Redesigning a two-helix interface on an Aquimarina STAS domain

The target is a STAS domain-containing protein from Aquimarina, and the sequence used here may be only one domain of it. The binder is a 68-residue minibinder. Every structure and every verdict below is computed, a judgment of how good the interface looks in prediction, and no experiment stands behind any of it.

Target sequence: MELEINNVNGKIEVIGDFTSQNVHKVKEHFNYLLDHYEEVVMCLNKVKRIDEKALPVLKKIYTKAQRRSKVLFILGISNKIVFKFLKRNKLTHIYRNDY

Starting binder sequence: SSPEQMQKELELQVRLYRQVKGLSVPEMEAFLRRAARENPGFAPAIEDLLRFLLPVARRRAAARGLPQ

Predicted complex (target, then binder):
């Protein structure tokens, strides 16, 4: 299963399988964006599958944004597959900037 | 709150950020406080955005030698 990363009107959509085969593409792409831009909008609404290898990638992206004072928005909370997976793994706070 | 409502709140936060990111720190604060007053159903989400953005905006202004 392929993974695509597309910029749609300034939202960076992660599409398809966010799984062990493809997590490196997400890591590399968003690390680059965070290195070069003051804001990044990640959208998970079109992720069809997600596995445990995505968790450290999401954690590192989220932490990097906070550490670098970047504005990171993560959208796609209405994607029930991803939301339930993140909730099970206690990571739903990435959808909101809790203080 | 439902995932649908939370998604709307997050989408609103992105739209508001894009409207304020070019403003001075005082202008950004005033804009977001007005938006919260004008949109009471989203006021908590807008206030959360302001609480997140103020420290970031002040740090960026200081790095550029601009008023905070």

In the starting model, the binder meets the target with two of its helices, helix 1 and helix 3. They cover a patch of target strands, with V41, V71, F73 and L75 as its greasy middle and loops and charged residues around it. From helix 1, the binder's V14 and Y17 cover this middle, L10 and M6 reach target I77, and Q7 hydrogen-bonds to the backbone of target G76 and I77. Binder R18 and K21 pair with target E39, and E9 pairs with target R96. From helix 3, binder L49, F52 and L53 rest on target F73 and V71, D48 forms a salt bridge with target R96, and R59 and R60 reach target S69 and E38. This design was the first template.

1. Trial 1 made one substitution, Q7R, in helix 1, and it was predicted to impair binding. In the template, the Q7 side chain hydrogen-bonded to the backbone of target G76 and I77 and lay against I77 and S78. R7 lost those bonds and kept only slight contact with I77 and S78. Binder V14 also let go of target V41, while V56 gained contact with S69. The likely reason is that a longer, positively charged side chain could not replace the amide's hydrogen bonds. The template stayed as it was.

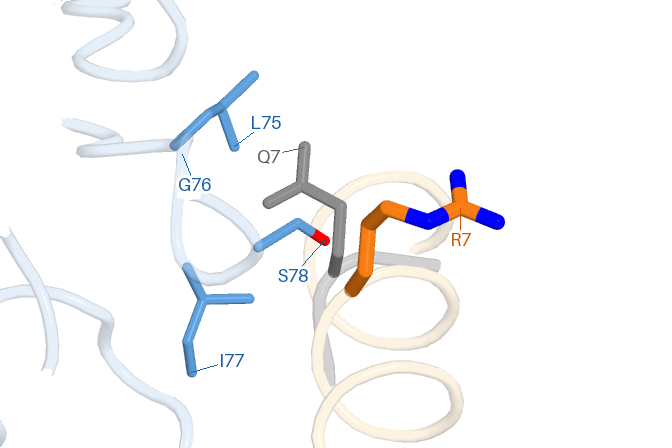
Close-up of Q7R, with the old side chain in gray, the new one in orange and target residues L75, G76, I77 and S78 in blue. The close-ups each come from a single predicted structure, whose polar contacts are dashed; a bond that most other predictions lack is treated as absent in the text.

2. Trial 2 combined Q7R with two helix 3 substitutions, D48S and R59Y. The trio was expected to be a weaker binder than the template. R7 again lost the hydrogen bonds to the target loop. S48 gave up the salt bridge with target R96 but hydrogen-bonded to D98 and to the backbone of N97, and Y59 exchanged a hydrogen bond to S69 for simple contact with it. Q7R had already looked harmful alone, so it probably contributed here, though the shares of the other two cannot be separated. The template was unchanged.

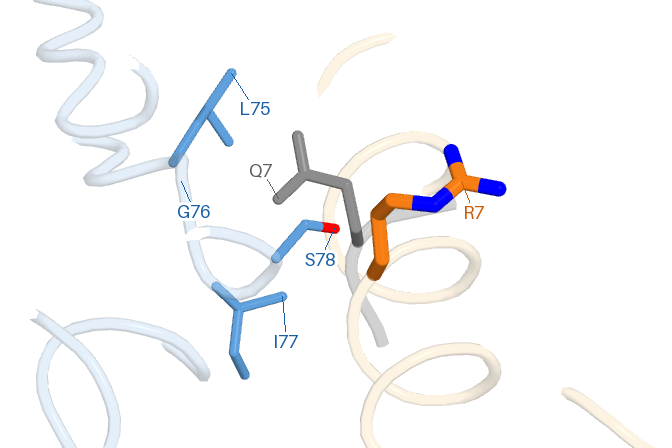
Close-up of Q7R, near target residues L75, G76, I77 and S78.

3. Trial 3 tested V14W, at the center of helix 1's contact face. This substitution was predicted to impair binding. V14 had nestled against target V41, F73 and L75; W14 kept V41 and F73, lost L75 and touched K11 instead. Binder R18 lost its hydrogen bond to the backbone of target G10. Tryptophan is far larger than valine, and was probably too bulky for this spot. The starting design remained the template.

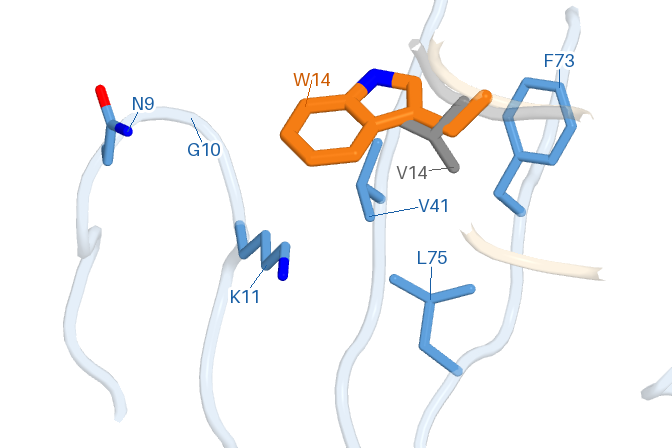
Close-up of V14W, near target residues N9, G10, K11, V41, F73 and L75.

4. Trial 4 returned to position 7 with Q7E, and the change was predicted to improve binding. E7 kept the side-chain hydrogen bonds to the backbone of target G76 and I77, added one to the backbone of S78, and touched all three residues. Glutamate is close to glutamine in size but carries a negative charge, which probably strengthens hydrogen bonding to this loop. The design with E7 became the new template.

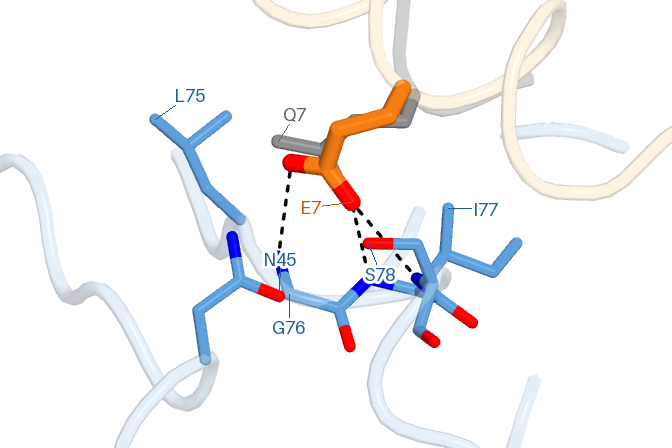
Close-up of Q7E, near target residues N45, L75, G76, I77 and S78.

5. Trial 5 joined Y17F + A45S + F52L, one substitution in helix 1 and two in helix 3. The result was expected to be a much weaker binder. F17 kept the contacts of Y17 with target E39, V71 and F73. S45 lost its hold on target Y99, and L52 kept R96 but lost V71. Elsewhere, E7 dropped its bond to the backbone of S78 and D48 its salt bridge with R96. Replacing the aromatic ring at 52 with a smaller side chain may have loosened helix 3, but the three were not tested apart. The template stayed with E7 as its only change.

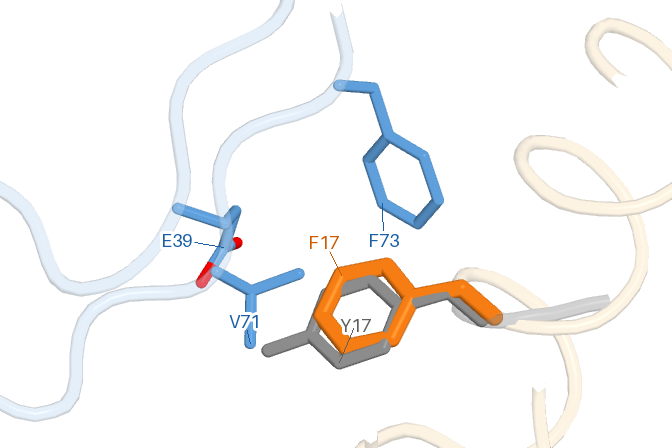
Close-up of Y17F, near target residues E39, V71 and F73.

6. Trial 6 paired the same Y17F with A45E + D48N. Predicted binding was essentially unchanged. F17 again held target E39, V71 and F73, and E45 still touched Y99. D48 had a salt bridge with target R96 but also sat near the like charge of D98; N48 had only light contact with both. Losing an attraction and a repulsion together may explain the flat result. The template was kept.

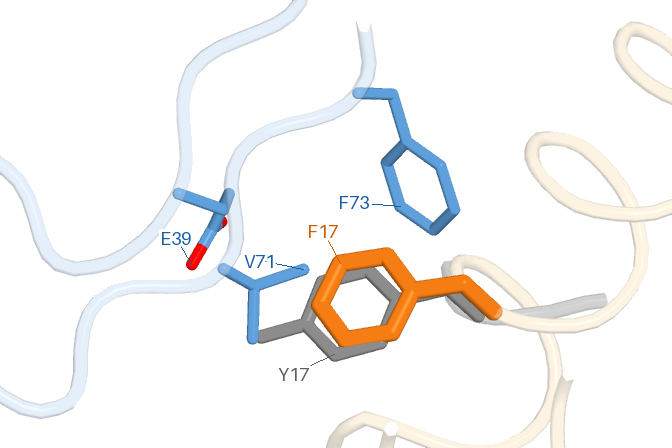
Close-up of Y17F, near target residues E39, V71 and F73.

7. Trial 7 made the single substitution M6Q, near the start of helix 1. It was predicted to leave binding about where it was. Both side chains lay against target I77. Glutamine and methionine are similar in length, which may be why the contact survived the change in polarity. The template did not change.

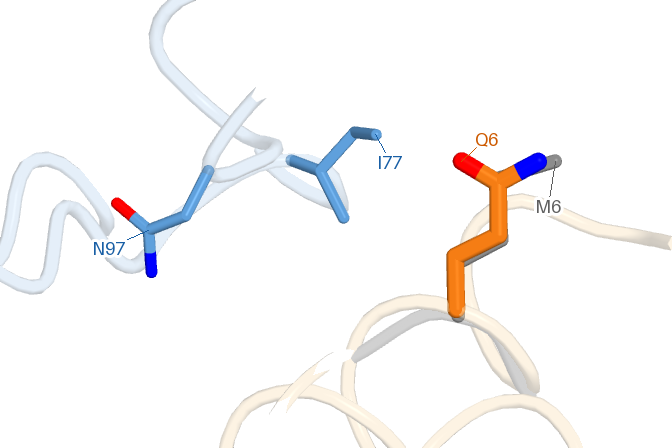
Close-up of M6Q, near target residues I77 and N97.

8. Trial 8 tried L49M in helix 3, and the predicted binding barely moved. L49 had rested on target F73, whereas M49 held no lasting contact. Binder Q13 and F52 moved onto F73 in its place, although F52 and L53 both lost V71. The new contacts with F73 may have made up for the old. The template carried on unaltered.

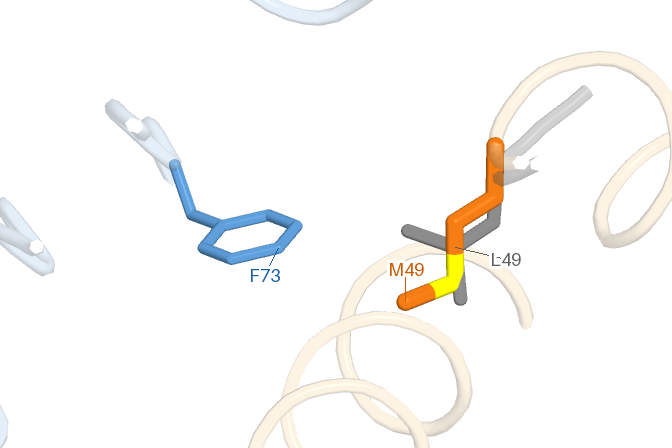
Close-up of L49M, near target residue F73.

9. Trial 9 combined L10I in helix 1 with A45V + L53E in helix 3. Together they were predicted to impair binding. I10 kept target I77 and Y95 and added L75, and E53 still touched V71. V45 lost Y99, F52 lost V71, and E7 lost its bond to the backbone of S78, although P3 gained I77 and E7 gained L75. The contacts do not show which substitution did the harm. The template was retained.

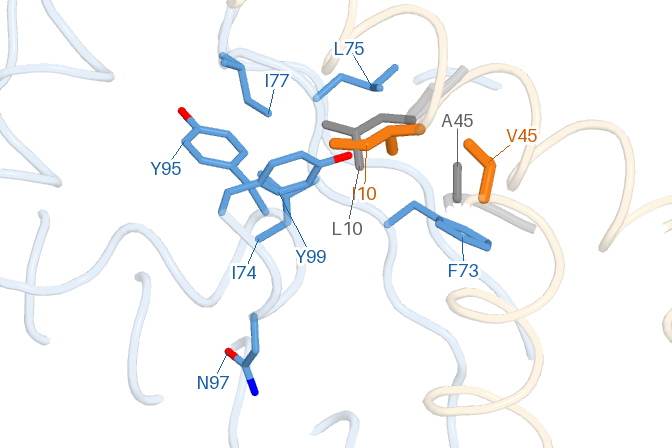
Close-up of L10I and A45V, near target residues F73, I74, L75, I77, Y95, N97 and Y99.

10. Trial 10 put E7D + E11F in helix 1 and R60N in helix 3. This combination was expected to be a far weaker binder. D7 kept every hydrogen bond of E7 and gained one to the side chain of target S78, and F11 made fuller contact with K11 and L75. N60 lost the salt bridge with target E38 and the bonds to the backbone of E38 and S69, and L10 lost I77. With gains on one helix and losses on both, the contacts alone do not account for so large a drop. The template stood.

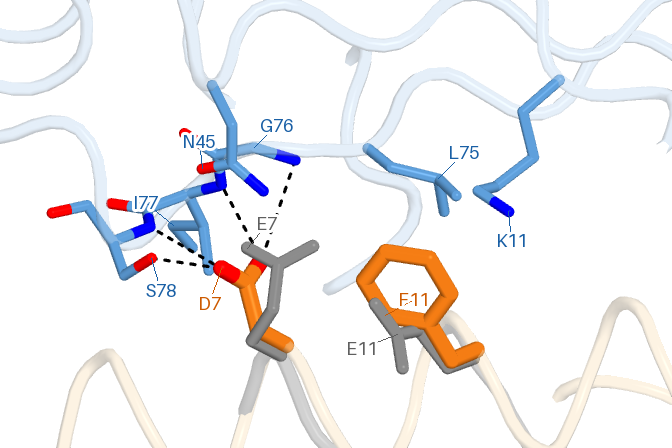
Close-up of E7D and E11F, near target residues K11, N45, L75, G76, I77 and S78.

11. Trial 11 changed Q13F + Y17V in helix 1 and K21Y in the loop that follows. Predicted binding was severely impaired. The model no longer settled on a reliable arrangement of the two proteins, so the new contacts cannot be read. In the template, Y17 covered target E39, V71 and F73, and K21 paired with E39. Losing an aromatic ring and a positive charge from the same area probably hurt, though neither was tested alone. The template was left alone.

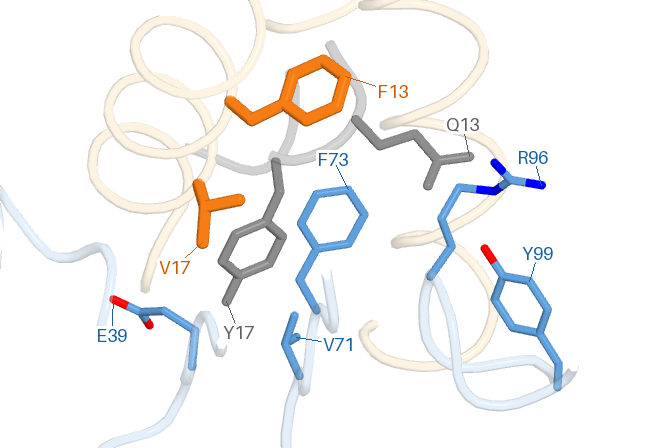
Close-up of Y17V and Q13F, near target residues E39, V71, F73, R96 and Y99.

12. Trial 12 set E7G + E11H in helix 1 beside R60A in helix 3. It was expected to be a much weaker binder, and the binder shifted on the target. G7 kept only light contact with I77, H11 only light contact with L75, and A60 none that lasted. Binder L10 also left I77, and V14 left V41. Glycine has no side chain with which to make the hydrogen bonds of E7, a likely part of the loss. The template remained in place.

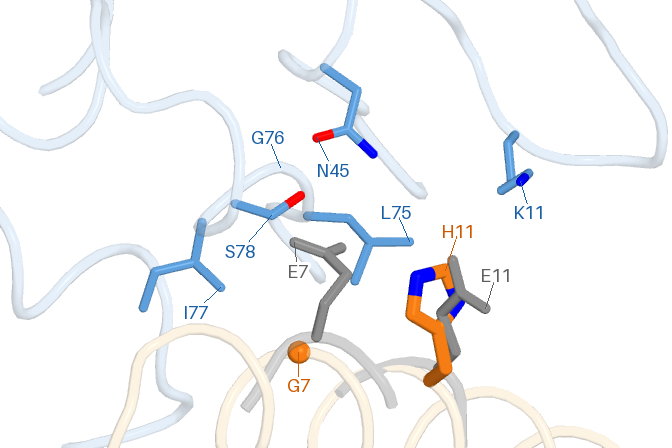
Close-up of E7G and E11H, near target residues K11, N45, L75, G76, I77 and S78.

13. Trial 13 tested L10P alone, in helix 1. No real change in binding was predicted. L10 had lain against target I77 and Y95, while P10 merely brushed L75. Proline is usually a poor fit inside a helix, and the contacts do not explain why the prediction tolerated it. The template was not replaced.

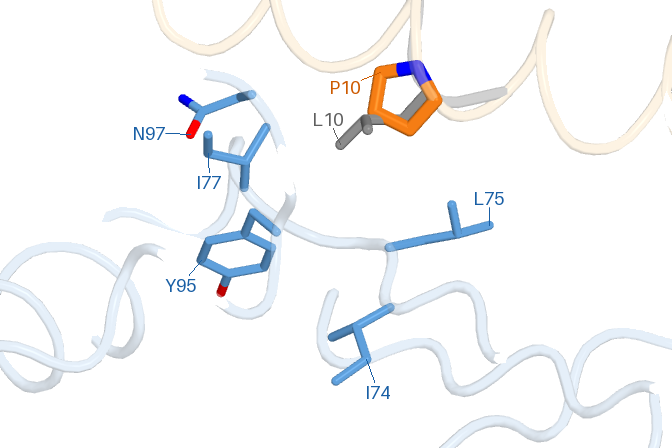
Close-up of L10P, near target residues I74, L75, I77, Y95 and N97.

14. Trial 14 made the small substitution A45G in helix 3, and predicted binding held level. Contact with target Y99 thinned, and binder L53 lost V71. Alanine's side chain is a single methyl group, so there was probably little to lose. The template went forward unchanged.

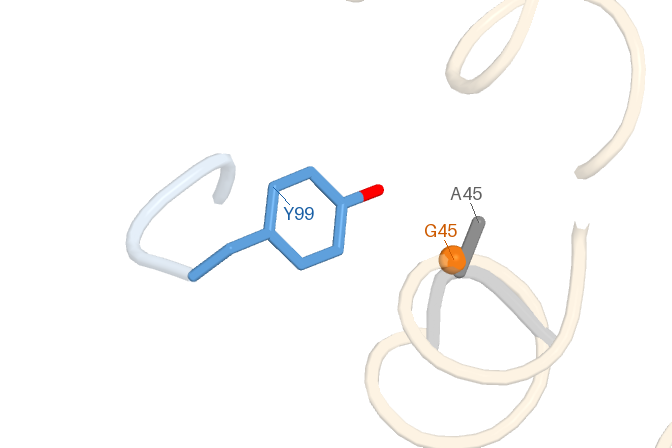
Close-up of A45G, near target residue Y99.

15. Trial 15 joined V14L in helix 1 to P44H + L49K in helix 3. The trio was predicted to impair binding greatly. L14 kept target V41 and F73. H44 lost Y99, and K49 left F73 to hydrogen-bond to the backbone of R96. D48 lost its salt bridge with R96, and F52 lost V71. K49 brought a positive charge close to the positively charged R96, which may have been costly, but the trio was not taken apart. The template was preserved.

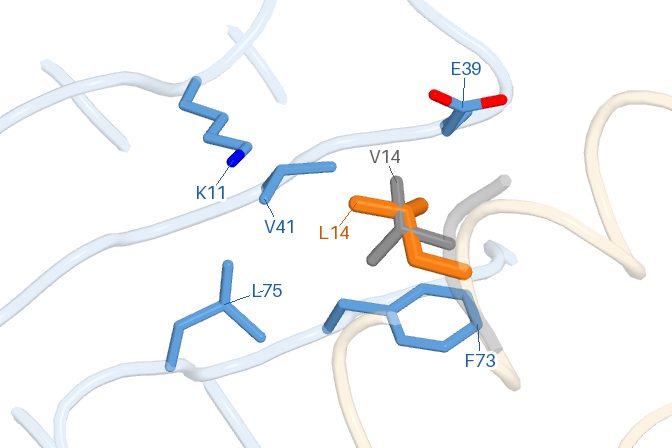
Close-up of V14L, near target residues K11, E39, V41, F73 and L75.

16. Trial 16 combined E9T in helix 1 with A45L + R60T in helix 3, and was expected to bind about as well as the template. T9 swapped a hydrogen bond to target Y99 for simple contact, and L45 still touched Y99. T60 lost the salt bridge with E38, keeping only faint contact with E38 and S69. Meanwhile E7 gained a hydrogen bond to the side chain of S78, Q13 reached Y99 and R18 touched G10. These gains may have offset the losses. The template stayed the same.

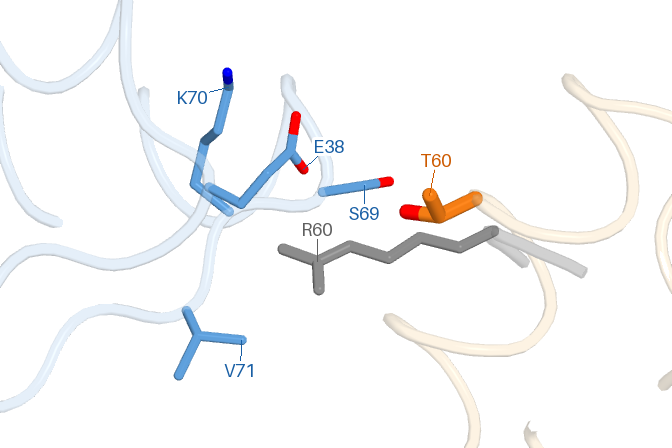
Close-up of R60T, near target residues E38, S69, K70 and V71.

17. Trial 17 put P3L in helix 1 together with L53E + R60K in helix 3. Predicted binding was again much the same. L3 gained target I77 and F83, and E53 still touched V71, though F52 lost it. K60 kept the salt bridge with E38 and the hydrogen bond to the backbone of S69. Lysine shares arginine's positive charge, which probably explains why that pairing lasted. The template was not updated.

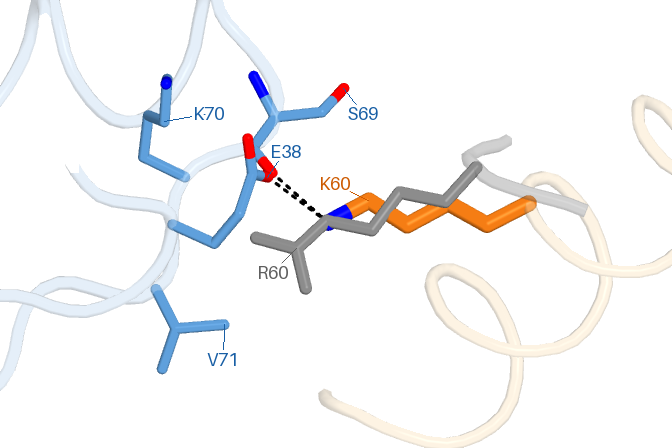
Close-up of R60K, near target residues E38, S69, K70 and V71.

18. Trial 18 combined M6Q in helix 1 with R59Q + R60L in helix 3, and it was predicted to improve binding. Q6 kept target I77 and Q59 kept the hydrogen bond to S69, but L60 lost all of R60's bonds to E38 and S69. L10 also lost I77 and Y95. In return, E7 bonded to the side chain of S78, E11 touched L75 and F52 reached F73. M6Q alone had made no difference, so the gain probably depended on R59Q, R60L or the combination; the contacts do not settle which. All three substitutions joined E7 in the new template.

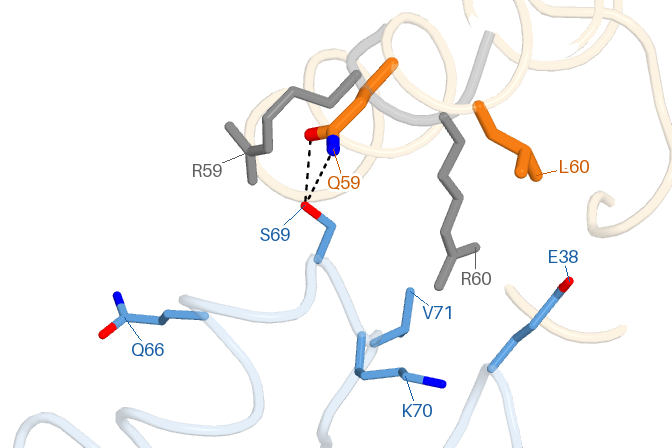
Close-up of R60L and R59Q, near target residues E38, Q66, S69, K70 and V71.

19. Trial 19 changed R51Q + L53F + R64Q, all in helix 3. The outcome was expected to be a much weaker binder. F53 still touched target V71, and R51 had made little contact to begin with. Q64 lost R64's salt bridge with E38. E11 gained a salt bridge with target K11 but left L75, and F52 left F73. With L60 already in the template, losing R64's positive charge left E38 without its remaining salt bridge, a plausible cause of the drop. The template from trial 18 was kept.

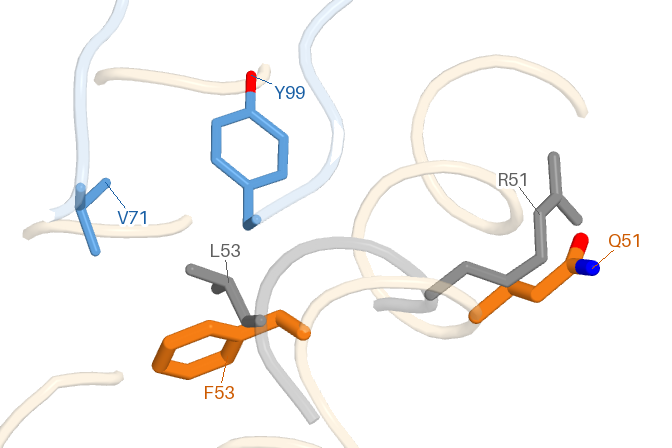
Close-up of L53F and R51Q, near target residues V71 and Y99.

The best design overall was therefore the one from trial 18, which carries M6Q, Q7E, R59Q and R60L. It is predicted to be a far stronger binder than the starting design.

Final binder sequence: SSPEQQEKELELQVRLYRQVKGLSVPEMEAFLRRAARENPGFAPAIEDLLRFLLPVARQLAAARGLPQ

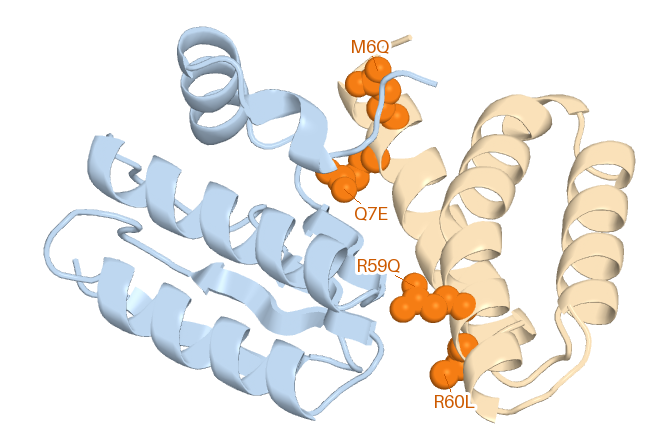
The whole final complex, with the target in pale blue, the binder in pale orange and the side chains that differ from the start as orange spheres.

What this target wants from a binder, as far as the predictions favor anything, is a greasy center with well-placed charges around it. Position 7 gives the clearest lesson: glutamate suits the loop at target G76, I77 and S78, glutamine is second to it, and arginine is best avoided. Aspartate kept the same bonds, but only within a failing combination. Position 14 favors a modest aliphatic side chain against target V41, F73 and L75, and tryptophan looks too large.

Position 17 seems to want an aromatic ring over target V71 and F73. Phenylalanine kept the contacts, with mixed outcomes in company, while valine appeared only in a trial that collapsed. In helix 3, phenylalanine at 52 and a greasy, uncharged residue at 49 are the safer choices. Methionine was tolerated at 49, and lysine there and leucine at 52 appeared only in combinations that did badly.

Around the edge, positive charges at 18 and 21 face target E39, and one at 64 faces E38. They are worth keeping, although 18 was never varied and the other two were changed only alongside other residues. An acid at 48 pairs with target R96, but asparagine there was tolerated in one combination. Position 59 did well with a polar glutamine that holds target S69. Position 60 does not need its arginine: leucine was part of the best design, while alanine and asparagine appeared only in poor combinations. Positions 6, 10 and 45 each tolerated a single change, so they look like places of freedom more than sources of strength.